Changing a minibinder against virulence-associated protein A

This site on bacterial virulence-associated protein A posed a mixed chemical problem. Leucine, valine, methionine and proline lay beside charged side chains and exposed backbone, so a binder had to cover greasy surface without stranding polar groups away from water.

The target sequence: MPMKNPPHPGDLIKTEVVEALGLNVSKAAEILKVRRATLSDLLNGKAALTPDMALRIEKAFGPDMDHLLRMQLAYDVARTRKHARDISVKRYIPA

The starting minibinder, 94 residues long: SVEETVERVLRSLGLDGITDPFVQFAITQFPRNNVVVFRLMGEDPEAGRAAAERVAKRAARLREMLAAQGVTPEEAERLLQALRDAALEEYLAQ

The two are predicted to dock like this:
């Protein structure tokens, strides 16, 4: 059963990948060859996980890129459904 | 692969009905991180013990995620032990 309020994927990446390896954000960013600010934004839930970043994480640390992106998709779906009433689009009814 | 091992373990324990991607990710990372602990224990025991402590502390979150999926504490402990055993086997095979 999927979570109603899933965490941001960056939260699990922070705890289960970066912190689990004993790395700080600066060292992890070095390994991933990205700017520290870019990685920090992901890990603190300020930016979405991109396919490029997911592939970097897979190459450097092992977690499957496809699995990482499934977490991002689940997060986006849950968040979008929570504000569904703010999107005023009606069902198309063919003649 | 770690993913194939996790799937096999989940099936053997009757826990293969867990499909939530966040729970599956946490489950998959647990043995991966334990392999790192075992490697460090062989190379630098103090770093290995520190890594083991970090993995154990994060296991509390995994237990909470499993409980939210309807996994009993007893089932969760069997899963975590099976994953630790699989990680040790993987490390020793290297």
């Amino acid at each position: 059963m999927p979570m109603k309020n899933p965490p941001h994927p960056g939260d699990l990446i922070k705890t289960e990948v970066v912190e689990a390896l004993g790395l700080n954000v600066s060292k992890a960013a070095e390994i991933l060859k990205v700017r520290r600010a870019t990685l920090s934004d992901l890990l603190n839930g300020k930016a979405a996980l991109t396919p490029d970043m997911a592939l970097r994480i897979e190459k450097a640390f092992g977690p499957d890129m496809d699995h990482l992106l499934r977490m991002q998709l689940a997060y986006d779906v849950a968040r979008t459904r929570k504000h569904a009433r703010d999107i005023s689009v009606k069902r198309y009814i063919p003649a | 692969s770690v993913e194939e091992t996790v799937e096999r373990v989940l099936r053997s324990l009757g826990l293969d009905g867990i499909t939530d991607p966040f729970v599956q990710f946490a489950i998959t990372q647990f043995p991966r991180n334990n392999v790192v602990v075992f490697r460090l224990m062989g190379e630098d025991p103090e770093a290995g013990r520190a890594a083991a402590e970090r993995v154990a502390k994060r296991a509390a979150r995994l237990r909470e995620m499993l409980a939210a999926q309807g996994v009993t504490p007893e089932e969760a402990e069997r899963l975590l032990q099976a994953l630790r055993d699989a990680a040790l086997e993987e490390y020793l095979a290297q």

All structures and outcomes were computed, not measured, with gains and losses reflecting how a structure prediction model rated each variant's interface.

The binder faced the target with its second and third helices and the loop before helix 2. Each round altered the parent sequence, meaning the best design up to that point. Changes came in pairs, so their separate effects could only be inferred.

Round 1. T28I changed a helix 2 residue that grazed target H67, and R58Q replaced a helix 3 arginine that lay against target T15 and A20 and hydrogen-bonded to the T15 backbone. The result was a predicted gain, and both changes were carried forward. I28 remained marginal, while Q58 kept the backbone bond and rested against target E16. Glutamine may have supplied that bond with less flexibility to lose, or isoleucine may have suited the helix better than threonine.

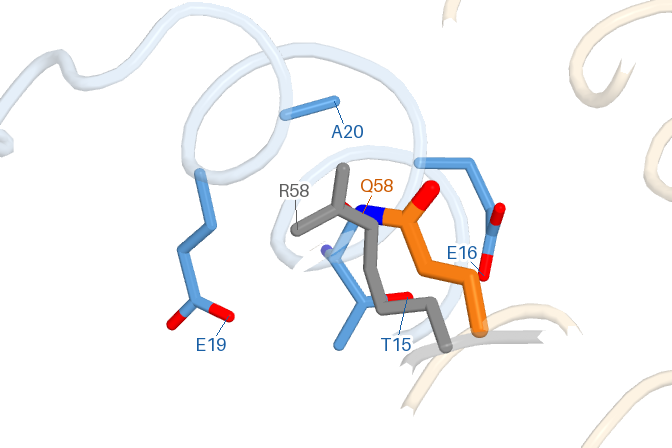
R58Q beside target T15, E16, E19 and A20, with the old side chain in gray, the new one in orange and target residues in blue. Here and below, any dashes link polar atoms that lie close in one sampled model; the text follows the consensus of the predictions, so the two can differ.

Round 2. F22M and N33H both fell in helix 2. F22 had nestled among target M3, P6, P7, P9, L12 and M71, while N33 had touched target A20 and hydrogen-bonded to the E16 backbone. The modelled interface deteriorated sharply, and the parent sequence stayed. The variant could not be placed reliably on the target. Flexible methionine may have been a poor substitute for a flat ring among prolines, and histidine may have missed the backbone bond.

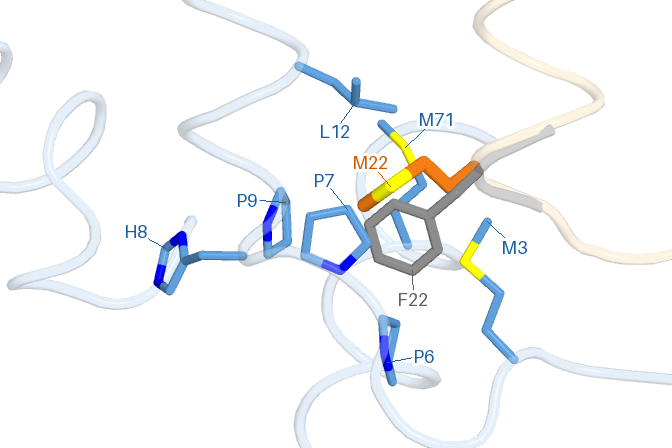
F22M, overlaid on the parent pose, with target M3, P6, P7, P9, L12 and M71.

Round 3. F22Y and F25Y added a hydroxyl to each of two binder rings, the first beside the target's prolines and the second against target L12, V17, P63, H67, L68 and M71. The variant was predicted to bind far more weakly and was dropped. No dependable pose emerged. Burying a hydroxyl without a partner is costly, which could have been the trouble at either position.

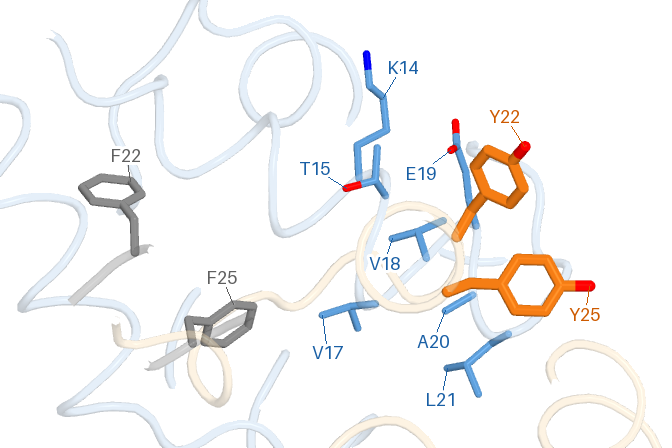
F22Y and F25Y, overlaid on the parent pose, with target K14, T15 and V17 through L21.

Round 4. N33T and R54Q changed binder residues that hydrogen-bonded to the target backbone, N33 at E16 and R54, from helix 3, at E19. A predicted loss followed, so neither was kept. T33 touched target A20, and Q54 touched E19 and A20, but both bonds were gone. The shorter side chains probably could not reach. Binder E3 also came near the like-charged target D64, perhaps adding repulsion.

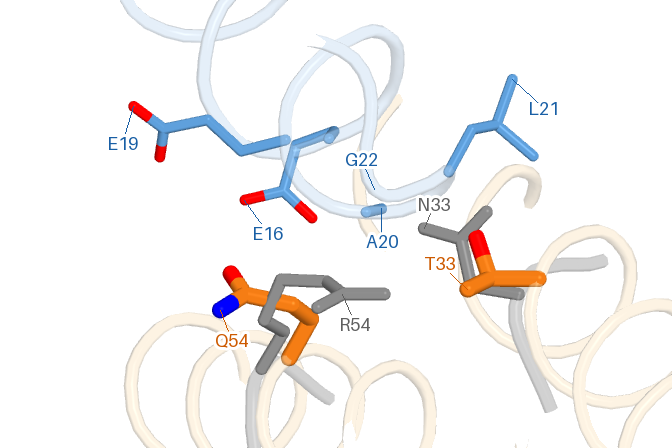
R54Q and N33T with target E16, E19, A20, L21 and G22.

Round 5. F22W enlarged the ring beside the target's prolines, and N33L put a hydrocarbon in place of the amide at the target E16 backbone. The pair was inferior by the score and was set aside. W22 reached target A74 and Y75 and bonded to the P7 backbone, while L33 lay on target A20 and L21 without a hydrogen bond. Binder P21 lost its packing against target R70 and M71. The added surface apparently did not repay those losses.

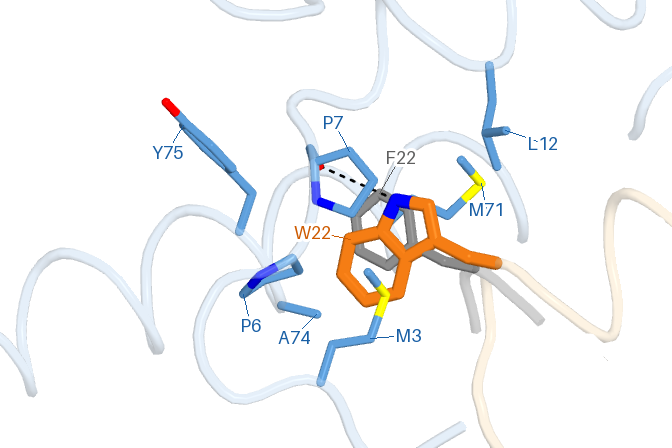
F22W among target M3, P6, P7, L12, M71, A74 and Y75.

Round 6. F22S removed the ring lying between target M3, L12 and M71, while M65F introduced one in helix 3, where methionine had touched target M3. The predicted loss was large, and the parent sequence stood. The binder shifted, leaving S22 against only target L12 and F65 just brushing E16. Serine was probably too small and polar for the patch, and the new ring did not take over.

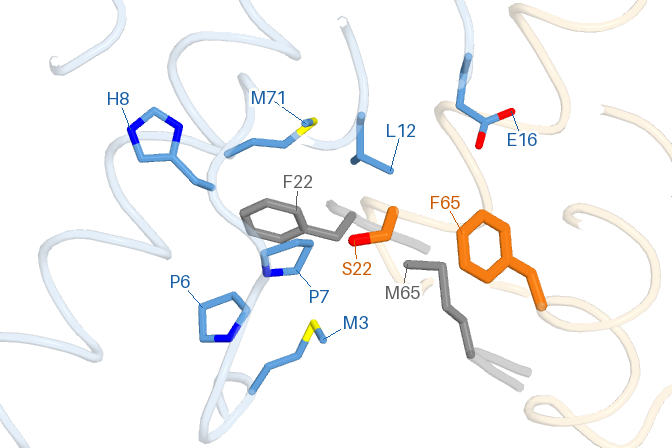
F22S and M65F with target M3, P6, P7, L12, E16 and M71.

Round 7. Q24S and F25N altered neighbors in helix 2. Q24 had only skimmed target H67 and R70, whereas F25 had covered the patch around target L12, V17 and L68. This variant proved far inferior by the score and was discarded. Its placement was uncertain, but exchanging a large hydrophobic ring for a small amide seemed the likelier cause.

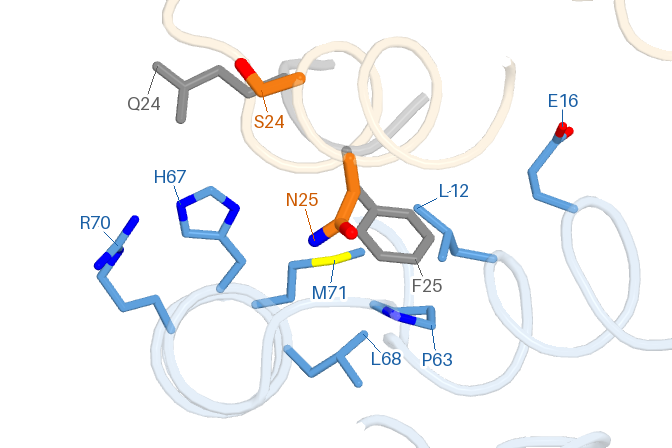
F25N and Q24S with target L12, P63, H67, L68, R70 and M71.

Round 8. Q24Y, at the fringe near target H67 and R70, was paired with N33L, at the bond to the target E16 backbone. Predicted binding weakened greatly, and neither change was retained. Y24 pressed on target H67, and L33 again traded its bond for contact with A20 and L21. Binder P21 lost its backbone bond to target H67, F22 left target M3, and binder E3 approached target D64. Since N33L had accompanied a smaller loss in round 5, tyrosine may have added harm by crowding H67.

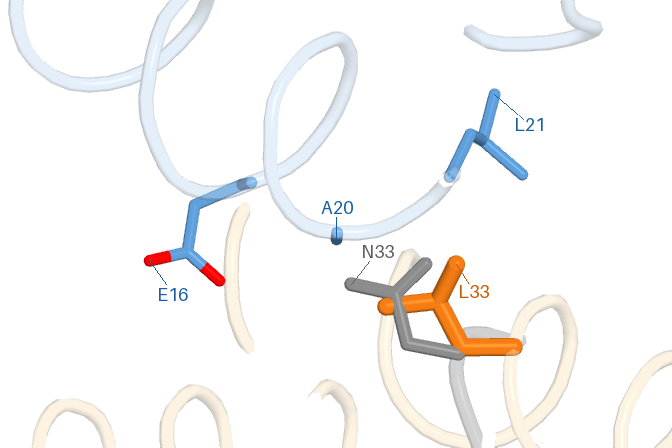
N33L beside target E16, A20 and L21.

Round 9. F25I replaced the ring against target L12, V17 and L68, and N33R lengthened the residue bonded to the target E16 backbone. The modelled interface deteriorated severely, leaving the parent sequence in place. There was no trustworthy structure to inspect. Branched isoleucine may have lacked the ring's reach and shape despite being hydrophobic, though arginine could also have fitted poorly.

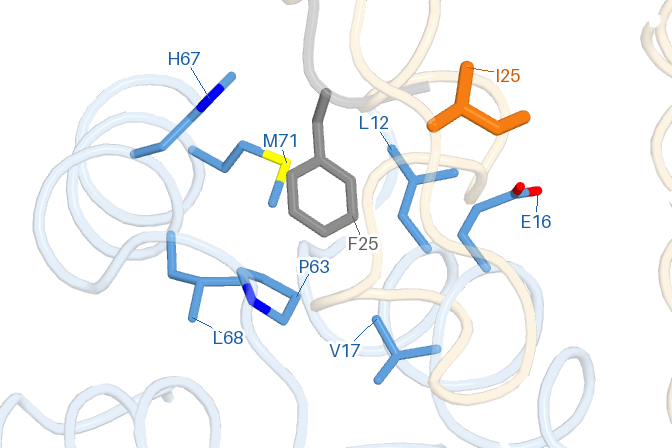
F25I, overlaid on the parent pose, with target L12, V17, P63, H67, L68 and M71.

Round 10. D20V changed a loop residue that touched target P2 and bonded to the M3 backbone, while R32N shortened a helix 2 residue that grazed target G62 and P63. A large predicted loss ruled out the pair. The binding geometry was unresolved. Aspartate just before a helix often caps it, so valine may have unsettled helix 2 as well as removing a polar contact.

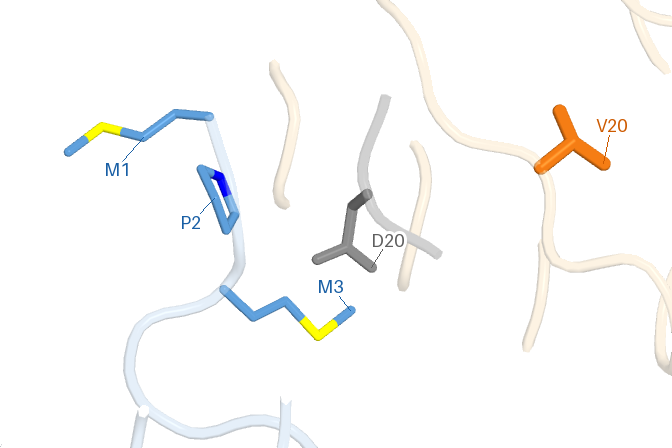
D20V, overlaid on the parent pose, with target M1, P2 and M3.

Round 11. P21L came with V55A. At the start of helix 2, P21 had rested on target R70 and M71 and made a backbone hydrogen bond with H67; V55, in helix 3, had no lasting target contact. The variant was predicted to bind more tightly and became the parent sequence. L21 kept the H67 bond and R70 contact, and A55 stayed off the interface. Binder R32 and R54 gained bonds to the target backbone at G62 and A20, respectively, although Q29 lost one at E16. A subtle reseating of the helices may have helped, but contacts at the changed positions did not explain the gain.

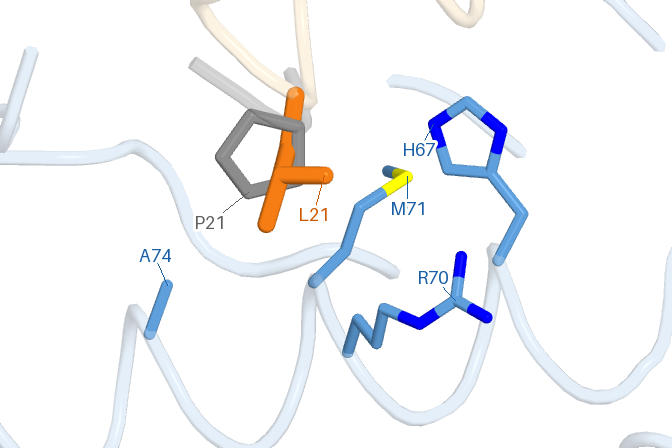
P21L beside target H67, R70, M71 and A74.

Round 12. R54F and R61Q replaced arginines in helix 3. R54 had bonded to the target A20 backbone and lain along A20, L21 and G22; R61 had bonded to the target T15 backbone and formed a salt bridge with E16. Much weaker binding was predicted, so both arginines stayed. F54 touched target E19 and A20 without a hydrogen bond, and Q61 scarcely reached E16. This acidic stretch probably preferred long, positively charged donors.

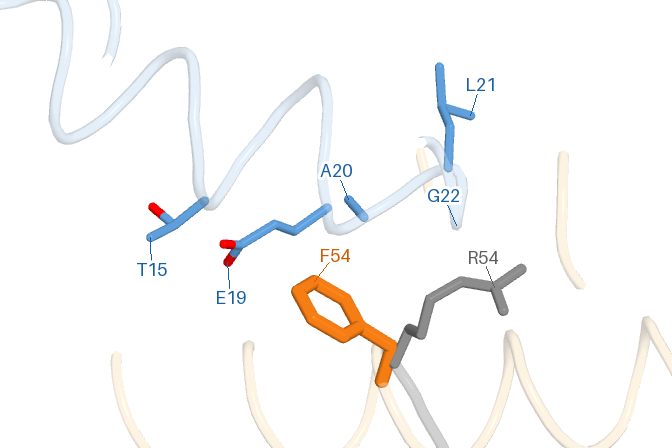
R54F with target T15, E19, A20, L21 and G22.

Round 13. F22H changed the ring among target M3, P6, P7, L12 and M71, and Q29Y enlarged a helix 2 residue lying against target E16 and P63. By the score, the result was far inferior, and it was not kept. No clear pose was found. Histidine may have been too polar for the patch, or tyrosine too bulky for its place.

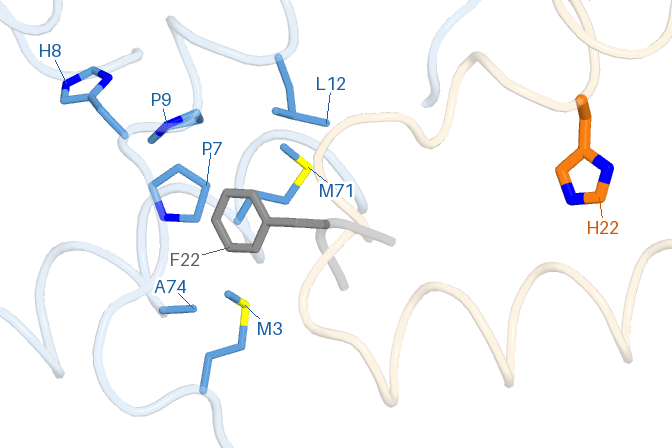
F22H, overlaid on the parent pose, with target M3, P7, P9, L12 and M71.

Round 14. T19K altered a loop residue in faint contact with target M1, and Q29W replaced the glutamine between target E16 and P63. The predicted loss was again large, and the parent sequence held. K19 found no steady partner, while W29 left E16 to lie on target F61, G62 and P63. Binder R32 lost its packing on G62, suggesting that tryptophan competed for the same space.

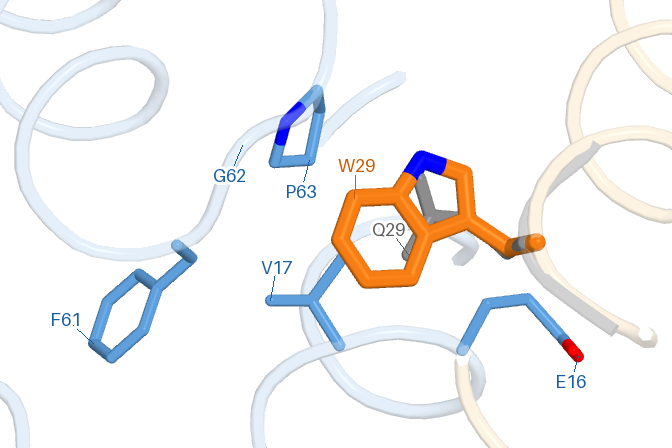
Q29W with target E16, V17, F61, G62 and P63.

Round 15. F25Y, on the patch around target L12 and L68, was combined with R54Q, at the bond to the target A20 backbone. The modelled interface deteriorated greatly, and the pair was rejected. Its contacts could not be assigned reliably. Both variants carrying F25Y had behaved this way, while R54Q had allowed a pose in round 4, casting suspicion on the hydroxyl.

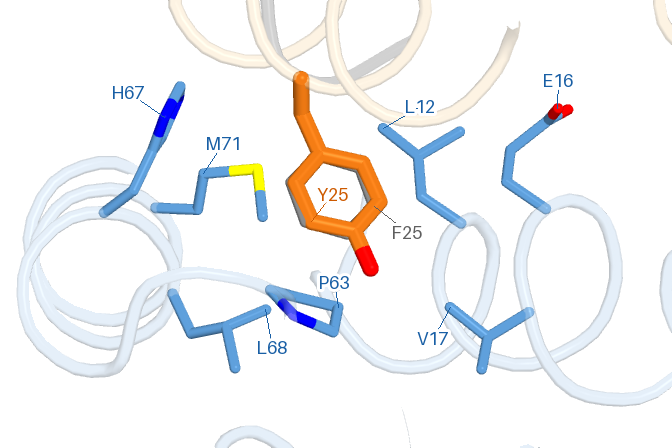
F25Y among target L12, V17, P63, H67, L68 and M71.

Round 16. A26Q enlarged a helix 2 residue with no persistent target contact, and R32W replaced the arginine that lay on target G62 and P63 and bonded to the G62 backbone. The variant was predicted to bind much more weakly and was dropped. It had no credible pose. Tryptophan may have forfeited the backbone bond, or glutamine may have crowded the binder's own packing.

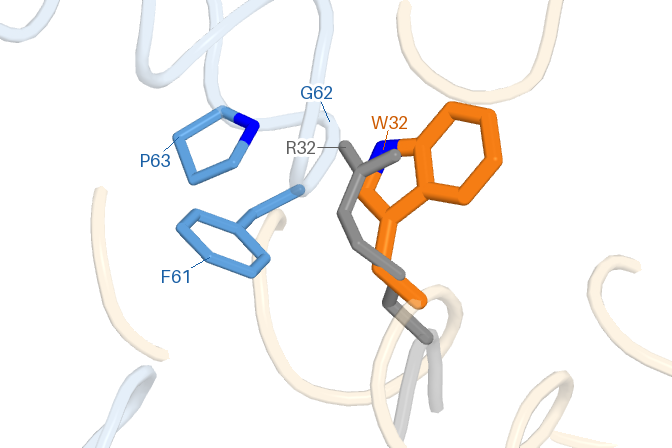
R32W beside target F61, G62 and P63.

The best design overall came from round 11 and carried P21L, T28I, V55A and R58Q. It had a confidently modelled interface and showed a large predicted gain over the start.

The final sequence: SVEETVERVLRSLGLDGITDLFVQFAIIQFPRNNVVVFRLMGEDPEAGRAAAERAAKQAARLREMLAAQGVTPEEAERLLQALRDAALEEYLAQ

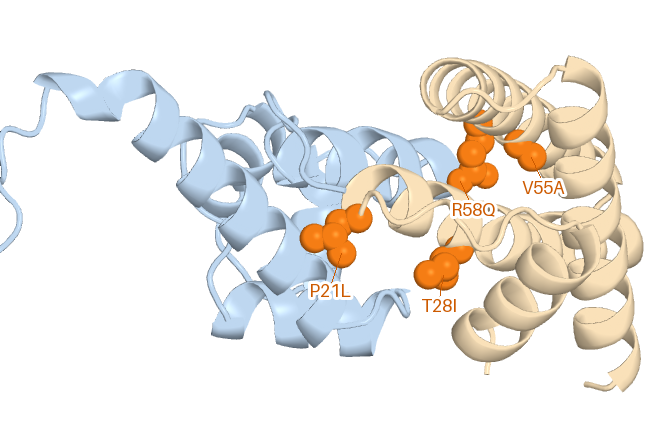
The whole final complex, with the target in pale blue, the binder in pale orange and side chains that differ from the start as orange spheres.

The predictions favored a hydrophobic center built on binder F22, against the target's proline-rich loop, and F25, against target L12, V17, L68 and M71. Around it they favored hydrogen-bond donors able to reach the target backbone: binder R32 to G62, N33 to E16, R54 to A20 and R61 to T15. Binder Q58 and R61 also engaged target E16, and D20 followed by L21 suited the start of helix 2. Although no change was tested alone, the predictions argued against making either phenylalanine smaller, larger or more polar, replacing those backbone donors, or placing bulky aromatic rings at binder positions 24, 29 and 32.